Engineer: A tyrosine sits beside a tryptophan on one strand of our target, a Cupin 2 conserved barrel domain protein from Thermovirga.

The target sequence is: MKKGNFYLMPEGEKGQEIIEKLLENQAMWIERITSFGSKTPEGVWYDQDTDEWVLLVKGRAQLEFEDGFLLDLNEGDWVFIPAGERHRVTYTSFDPSCLWLAIHMKKPGERP

The starting nanobody is: QVQLQESGGGLVQAGGSLRLSCAASGNVSIIRTTGWYRQAPGKERELVASISTLDYRLYADSVKGRFTISRDNAKNTVYLQMNSLKPEDTAVYYCAASREYLLNLYVSNPESYDYWGQGTQVTVSS

Predicted starting complex, target first:
């Protein structure tokens, strides 16, 4: 049995992001992500091989997708990002810091 | 201590492909993020792509859709597959590694990386 408290967050510096893998099996892994006002540098994009479901537990954030779509996230919002869908984090709040729950789903890779 | 060795550079015509390898040796279990940087003559060193042991992958806008970063844990090697090469991709490519998971602002900061390779030249002719 494994047990934890999601709200017992690590300390971090402004601009930092801390990732903690909570659980992993053959099909998926679960992370807690704490963001302290971080954002993806201009001209840099995430492009992952896994499907990602991510919930913003605390704070406020904004994502940008490759087609220029801006998605604002408030506390309690979640988003599903399919594998290969390029995105970047344009904003995360610092006061309060952002707390994310991310689930990455492993699957045999086929990009269209 | 960790040592990084790049390989796979060379001369290629525009539209061609190359695969760079970054082999890590020494105390490799402490590495959490590996990145590829490049430096063209007269320009600053810039992030090309990075990958963490949590499989977060980030790409510079200039290479997205053309370059793919991957890792082989059994060989302690990170690869950069470069397709559809352009003359502006001409640079010395450096492998870098960090003991930390680097995301967002820290991934593009060369000071965030603890270990660097010697570099490998990639030249793309028109």
């Amino acid at each position: 049995m494994k047990k934890g408290n999601f709200y017992l967050m690590p300390e971090g510096e402004k601009g930092q992001e801390i990732i903690e893998k909570l659980l992993e099996n053959q099909a998926m892994w679960i992370e807690r992500i704490t963001s302290f006002g971080s954002k993806t540098p201009e001209g840099v994009w995430y492009d992952q091989d896994t499907d990602e479901w991510v919930l913003l537990v605390k704070g406020r954030a904004q994502l940008e997708f490759e087609d220029g779509f801006l998605l604002d996230l408030n506390e309690g919002d979640w988003v599903f990002i399919p594998a290969g869908e390029r995105h970047r984090v344009t904003y995360t709040s610092f006061d309060p810091s952002c707390l994310w729950l991310a689930i990455h789903m492993k699957k045999p890779g086929e990009r269209p | 201590q960790v040592q990084l060795q790049e390989s796979g550079g060379g001369l290629v015509q525009a539209g061609g492909s190359l695969r760079l390898s970054c082999a890590a040796s020494g105390n490799v279990s402490i590495i959490r993020t590996t990145g590829w940087y490049r430096q063209a003559p007269g320009k600053e060193r810039e992030l090309v792509a990075s990958i963490s042991t949590l499989d977060y992958r980030l790409y510079a806008d200039s290479v997205k859709g053309r370059f793919t970063i991957s890792r082989d844990n059994a060989k302690n090697t990170v690869y950069l597959q470069m397709n559809s090469l352009k003359p502006e991709d001409t640079a010395v490519y450096y492998c870098a590694a960090s003991r930390e998971y680097l995301l967002n602002l820290y991934v593009s900061n060369p000071e965030s990386y603890d270990y660097w390779g010697q570099g490998t030249q990639v030249t793309v002719s028109s």

Analyst: Structures and binding effects alike are predictions from modelled interfaces, not measurements. Numbering runs sequentially along each chain, and each mutant is compared with the template, the best design so far.

Engineer: Does Asn104Phe, in CDR3, make the nanobody a weaker binder?

Analyst: Yes, it is predicted to be weaker. A small polar amide becomes an aromatic ring, but neither version has a reliable placement on the target, so contacts cannot explain it.

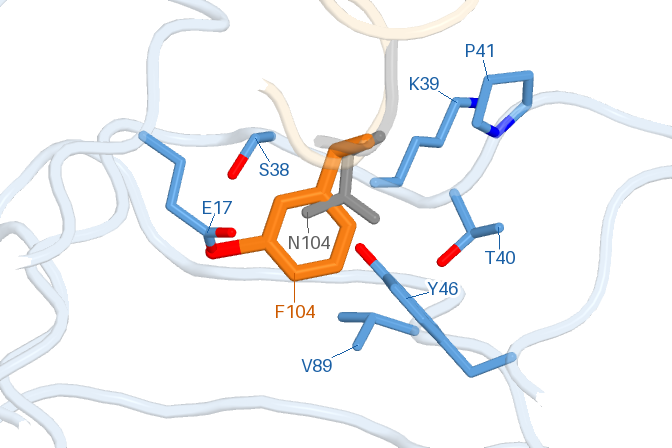
Asn104Phe, with the old side chain gray, the new one orange, and target residues including Glu17, Thr40 and Tyr46 blue. Dashes in these pictures mark polar contacts in a single prediction; the text goes by what most predictions agree on, which may be fewer bonds.

Engineer: Would Leu58Phe, in CDR2, tighten or loosen the grip?

Analyst: Loosen it, by prediction. The side chain stays hydrophobic and grows, with no dependable binding arrangement before or after.

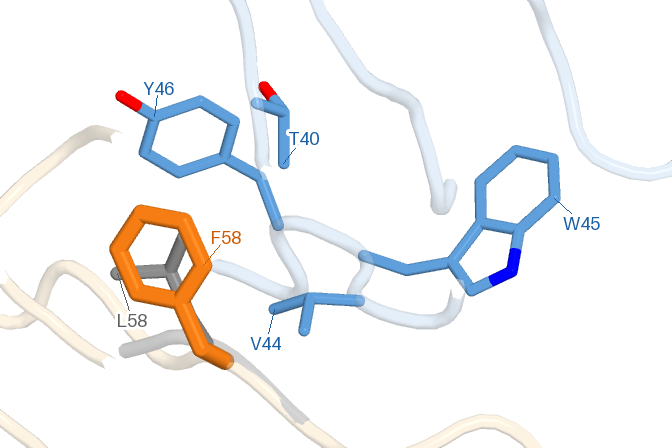
Leu58Phe with target Val44, Trp45 and Tyr46.

Engineer: Is Asp55Ile likely to strengthen binding?

Analyst: No, it is expected to weaken it. CDR2 trades a negative charge for a branched hydrocarbon, and the interface remains too uncertain to interpret.

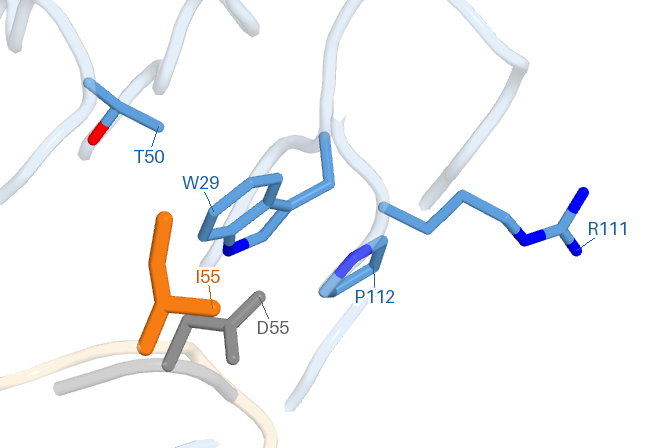
Asp55Ile with target Trp29 and Thr50.

Engineer: Say we put Tyr56Arg into CDR2. Gain, loss, or no real change?

Analyst: A predicted loss. A flexible cation replaces the phenol ring, again without trustworthy contacts. The starting nanobody remains the template.

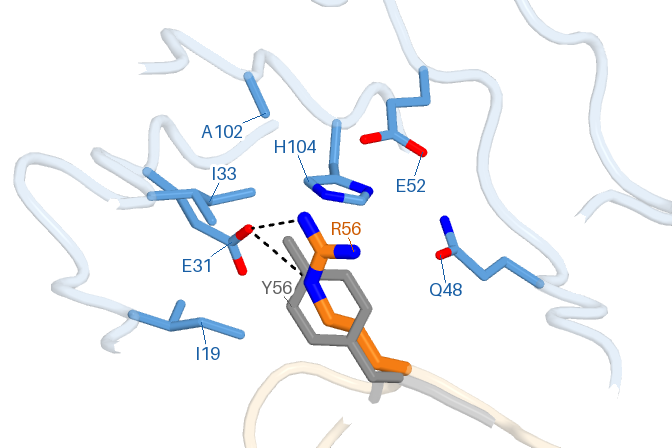
Tyr56Arg with target Ile19, Glu31 and His104.

Engineer: Does Arg57Lys, next along CDR2, weaken binding?

Analyst: No, predicted binding is far stronger, and this mutant becomes the template. A defined interface appears: binder Lys57 makes a backbone-to-backbone hydrogen bond with target Asp47 and lies against target Asp49, forming a salt bridge. A positive charge suits that acidic patch, though arginine has one too, so charge alone cannot explain the gain.

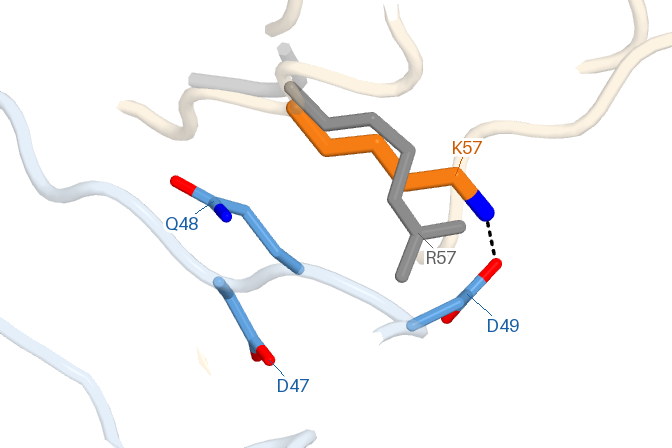
Arg57Lys with target Asp47, Gln48 and Asp49.

Engineer: Would Leu58Ser tighten or loosen that grip?

Analyst: Loosen it greatly, in the model. Binder Leu58 rests against target Val44 and Tyr46. Small, polar serine probably cannot cover that hydrophobic surface, and the mutant has no settled position.

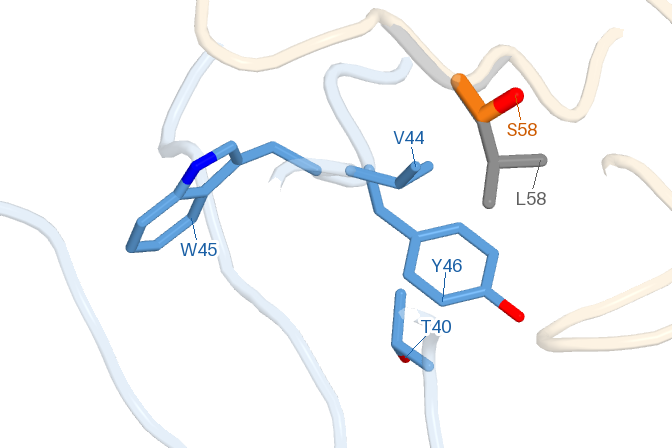
Leu58Ser laid onto the earlier design's pose, with target Val44 and Tyr46.

Engineer: Is Tyr59Leu, also in CDR2, likely to strengthen binding?

Analyst: No, it is predicted to weaken it sharply. Binder Tyr59 pairs its backbone with target Trp45 and leans on target Asp47. Leucine has the same backbone groups, yet the placement becomes uncertain, suggesting that the ring supports this pairing.

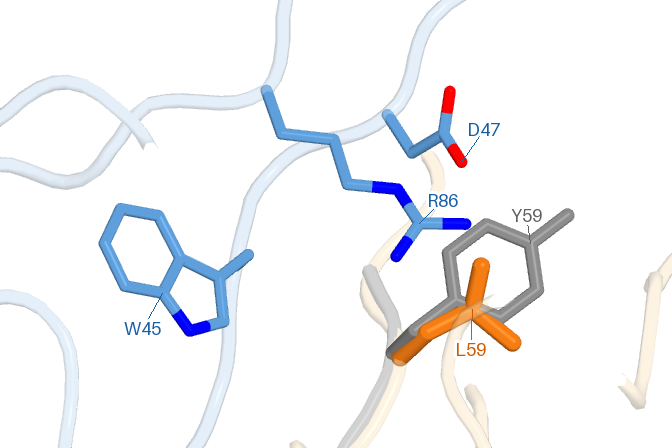
Tyr59Leu with target Trp45, Asp47 and Arg86.

Engineer: Suppose CDR2 carries Leu54Val. Gain, loss, or no real change?

Analyst: A large computed loss. Binder Leu54 touches target Lys21, whose long side chain offers hydrocarbon surface. Valine may be too short to reach it, and no clear binding mode survives.

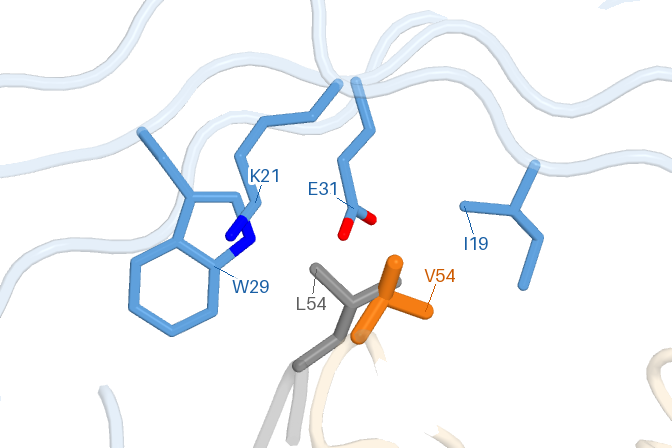
Leu54Val with target Ile19, Lys21 and Trp29.

Engineer: Does Tyr56Phe make it a weaker binder?

Analyst: Yes, far weaker by prediction. Binder Tyr56 nestles among target Ile19, Glu31, Tyr46, Gln48 and His104, hydrogen bonding to Glu31 and His104. Phenylalanine lacks only the hydroxyl, yet gives no reliable complex, so those bonds probably matter greatly.

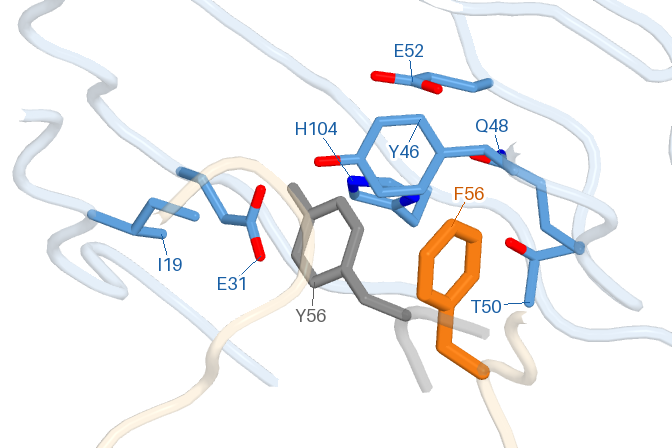
Tyr56Phe with target Ile19, Glu31, Tyr46 and His104.

Engineer: Would Leu105Ile, in CDR3, tighten or loosen the hold?

Analyst: Loosen it severely, in the prediction. Binder Leu105 only grazes target Gly15, Lys39 and Pro41, which hardly explains why the mutant loses its defined placement. Branching nearer the backbone might disturb the loop.

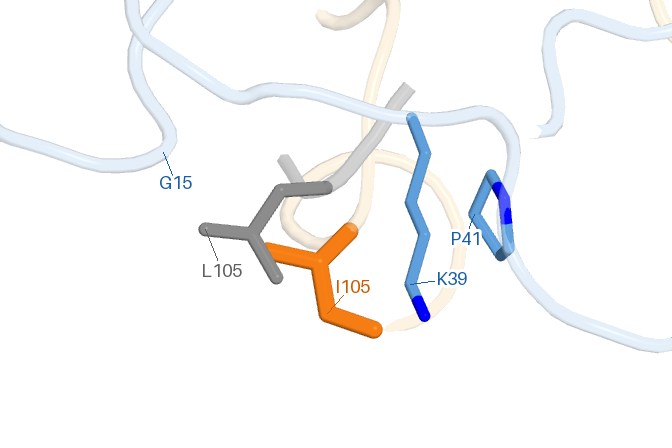
Leu105Ile with target Gly15, Lys39 and Pro41.

Engineer: Is Leu105Glu likely to strengthen binding?

Analyst: No, much weaker binding is expected. Despite target Lys39 nearby, the added negative charge yields no convincing interface. With isoleucine also failing, the loop may depend on leucine's particular shape.

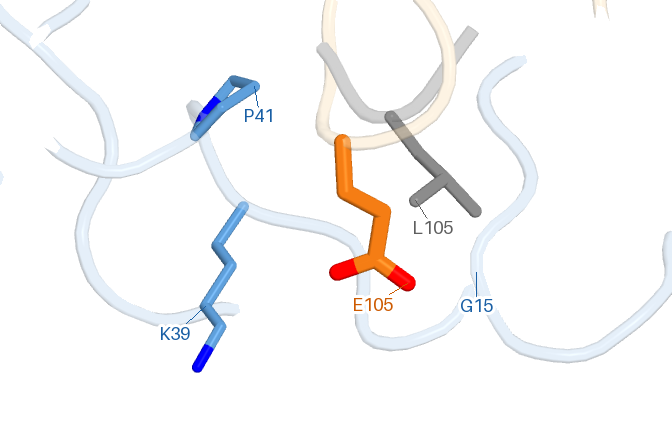
Leu105Glu with target Gly15, Lys39 and Pro41.

Engineer: Say we build Ser108Ala into CDR3. Gain, loss, or no real change?

Analyst: A predicted gain, so Ala108 joins Lys57 in the template. Both serine and alanine sit against target Pro41, but a plain methyl group may suit that nonpolar ring better. Binder Asn104 also gains a hydrogen bond to the backbone of target Thr40, so part of the benefit may be indirect.

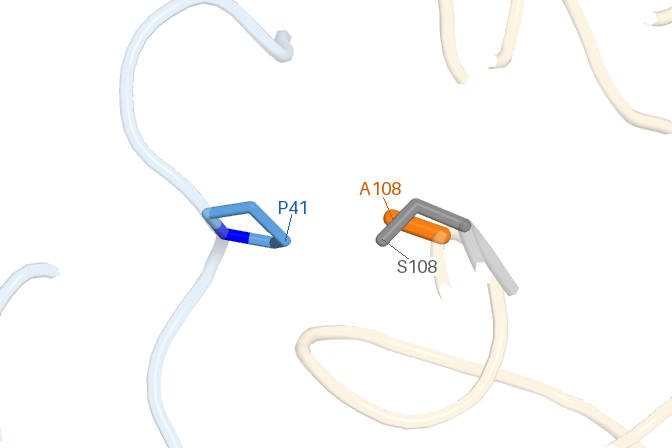
Ser108Ala with target Pro41.

Engineer: On this template, does Asn104Phe weaken binding?

Analyst: Yes, modelled binding is far weaker. Binder Asn104 now hydrogen bonds to target Glu17, Thr40 and Tyr46 and fits against Lys39 and Thr40. A phenyl ring cannot supply those bonds, which probably explains why the mutant has no clear footing.

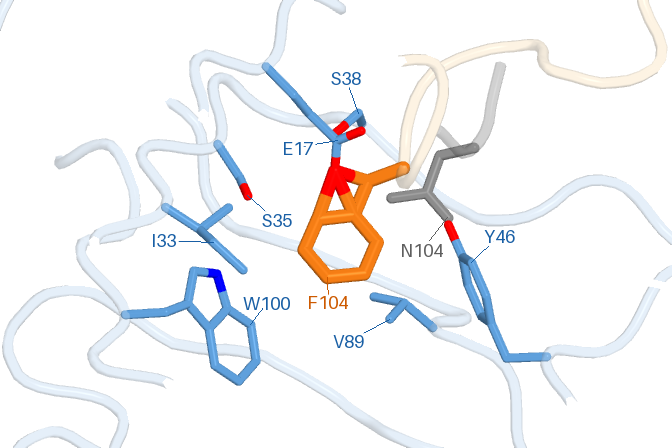
Asn104Phe with target Glu17, Ile33, Tyr46 and Val89.

Engineer: Would Tyr56Asn tighten or loosen the grip?

Analyst: Loosen it greatly, by prediction, leaving the arrangement unresolved. Asparagine can hydrogen bond, but is probably too short to reach target Glu31 and His104 or fill the ring's space. This position seems to need both ring and hydroxyl.

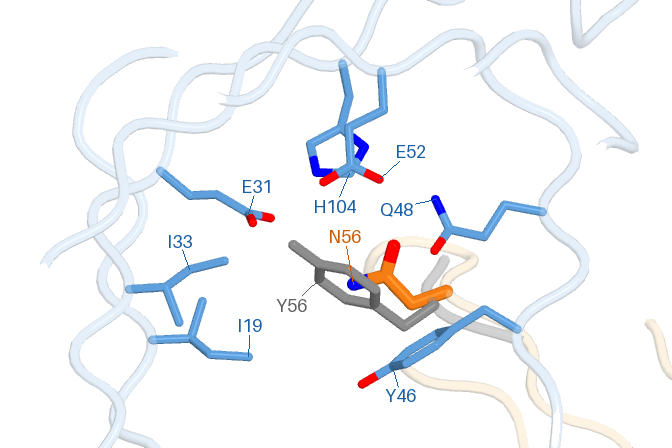
Tyr56Asn laid onto the earlier design's pose, with target Glu31, Tyr46 and His104.

Engineer: Is the reversal, Lys57Arg, likely to strengthen binding now?

Analyst: No, it is predicted to weaken it substantially. Arginine keeps the backbone bond to target Asp47, along with the packing and salt bridge at target Asp49. The contacts leave the preference for lysine unexplained.

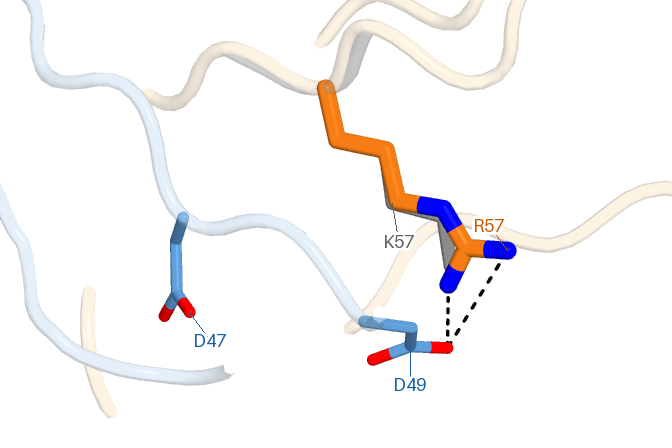
Lys57Arg with target Asp47 and Asp49.

Engineer: Suppose we introduce Tyr59Trp. Gain, loss, or no real change?

Analyst: A large predicted loss. Tyrosine's contacts with target Trp45 and Asp47 give way to an uncertain interface. Since leucine fails too, tyrosine's size or hydroxyl may matter more than hydrophobicity alone.

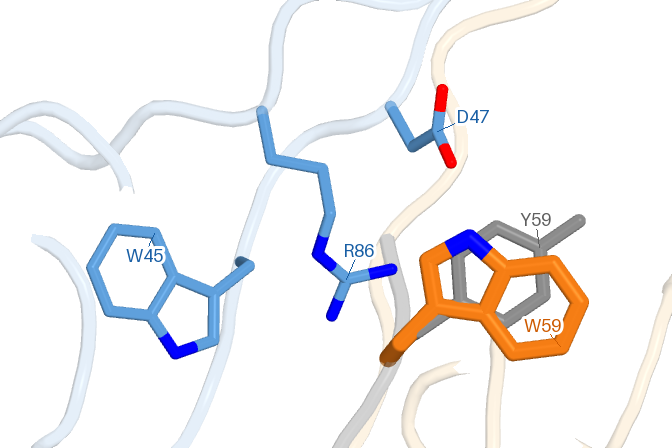
Tyr59Trp with target Trp45, Asp47 and Arg86.

Engineer: Does Tyr106Ser, in CDR3, make it a weaker binder?

Analyst: No, predicted binding is about the same. Binder Tyr106 lies against target Gly15 and Gln16, whereas serine makes no lasting contact. Binder Leu105 settles onto target Pro41, perhaps compensating. The template keeps tyrosine.

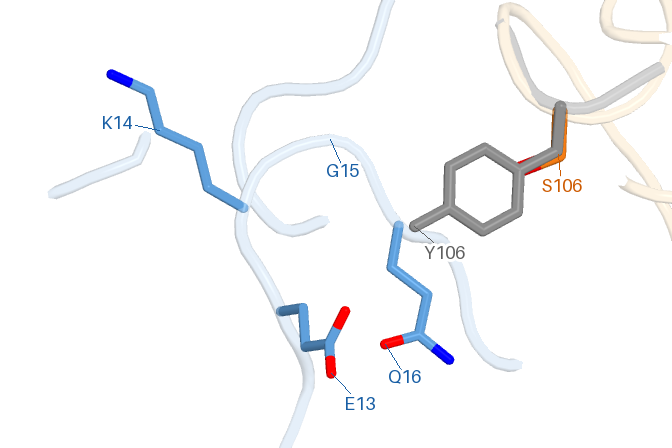
Tyr106Ser with target Gly15 and Gln16.

Engineer: Would Asn104Trp tighten or loosen the hold?

Analyst: Loosen it drastically, in the model, with no dependable placement left. The bulky indole probably cannot reproduce asparagine's compact hydrogen bond network with target Glu17, Thr40 and Tyr46.

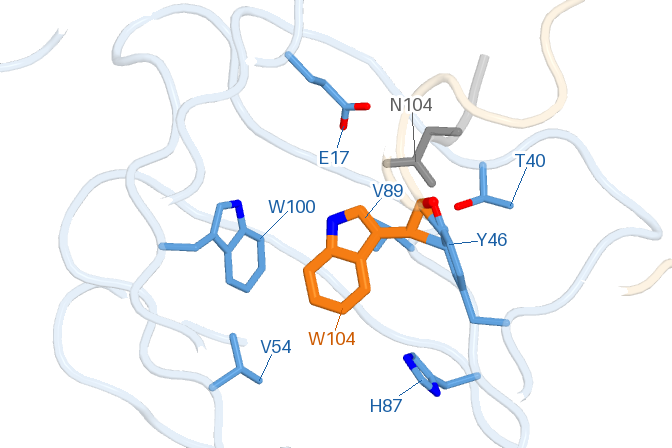
Asn104Trp with target Glu17, Thr40 and Tyr46.

Engineer: Is Leu54His likely to strengthen binding?

Analyst: No, it is expected to weaken it greatly. Binder Leu54 now contacts target Ile19 as well as Lys21, while the mutant has no well-defined interface. Histidine's flat, polar ring may match that surface poorly.

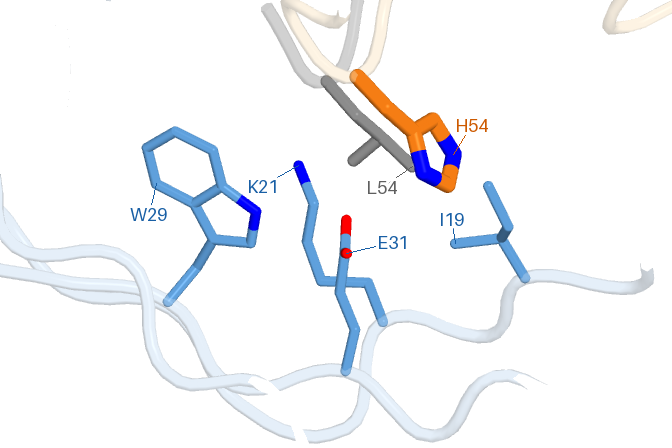
Leu54His with target Ile19, Lys21 and Trp29.

Engineer: Which design comes out best overall?

Analyst: The one carrying Arg57Lys and Ser108Ala. It is predicted to bind far better than the start, with moderate confidence in its interface.

Its sequence is: QVQLQESGGGLVQAGGSLRLSCAASGNVSIIRTTGWYRQAPGKERELVASISTLDYKLYADSVKGRFTISRDNAKNTVYLQMNSLKPEDTAVYYCAASREYLLNLYVANPESYDYWGQGTQVTVSS

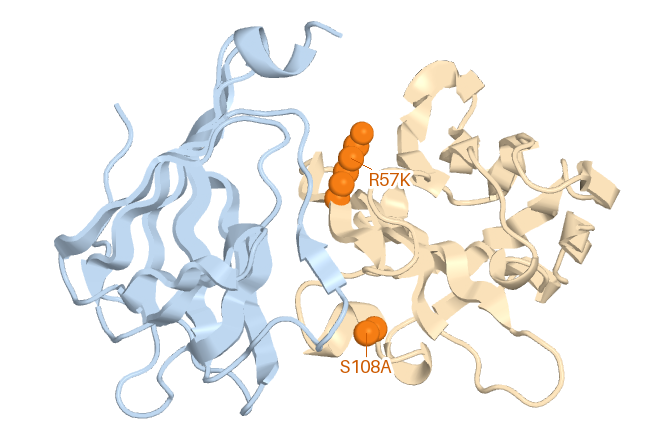
The final complex, with the target pale blue, the binder pale orange, and the side chains from Arg57Lys and Ser108Ala as orange spheres.

Engineer: What does this target want from a binder?

Analyst: The predictions favor backbone pairing, with binder Lys57, Tyr59 and framework Asp61 bonding to target Asp47, Trp45 and Gly43 respectively. In CDR2 they favor lysine at 57 beside target Asp49, tyrosines at 56 and 59, and leucines at 54 and 58 against nonpolar surface. In the framework, binder Leu47 meets target Val44 and binder Lys64 forms a salt bridge with target Glu66, though no mutant tests either.

In CDR3, they favor asparagine at 104 for its hydrogen bonds, leucine at 105, and alanine at 108 against target Pro41, while 106 tolerates serine. They argue against large aromatics at binder position 104, removing the hydroxyl or ring at 56, and shorter or polar replacements for the CDR2 leucines. Even conservative mutations such as Lys57Arg and Leu105Ile carry large predicted costs.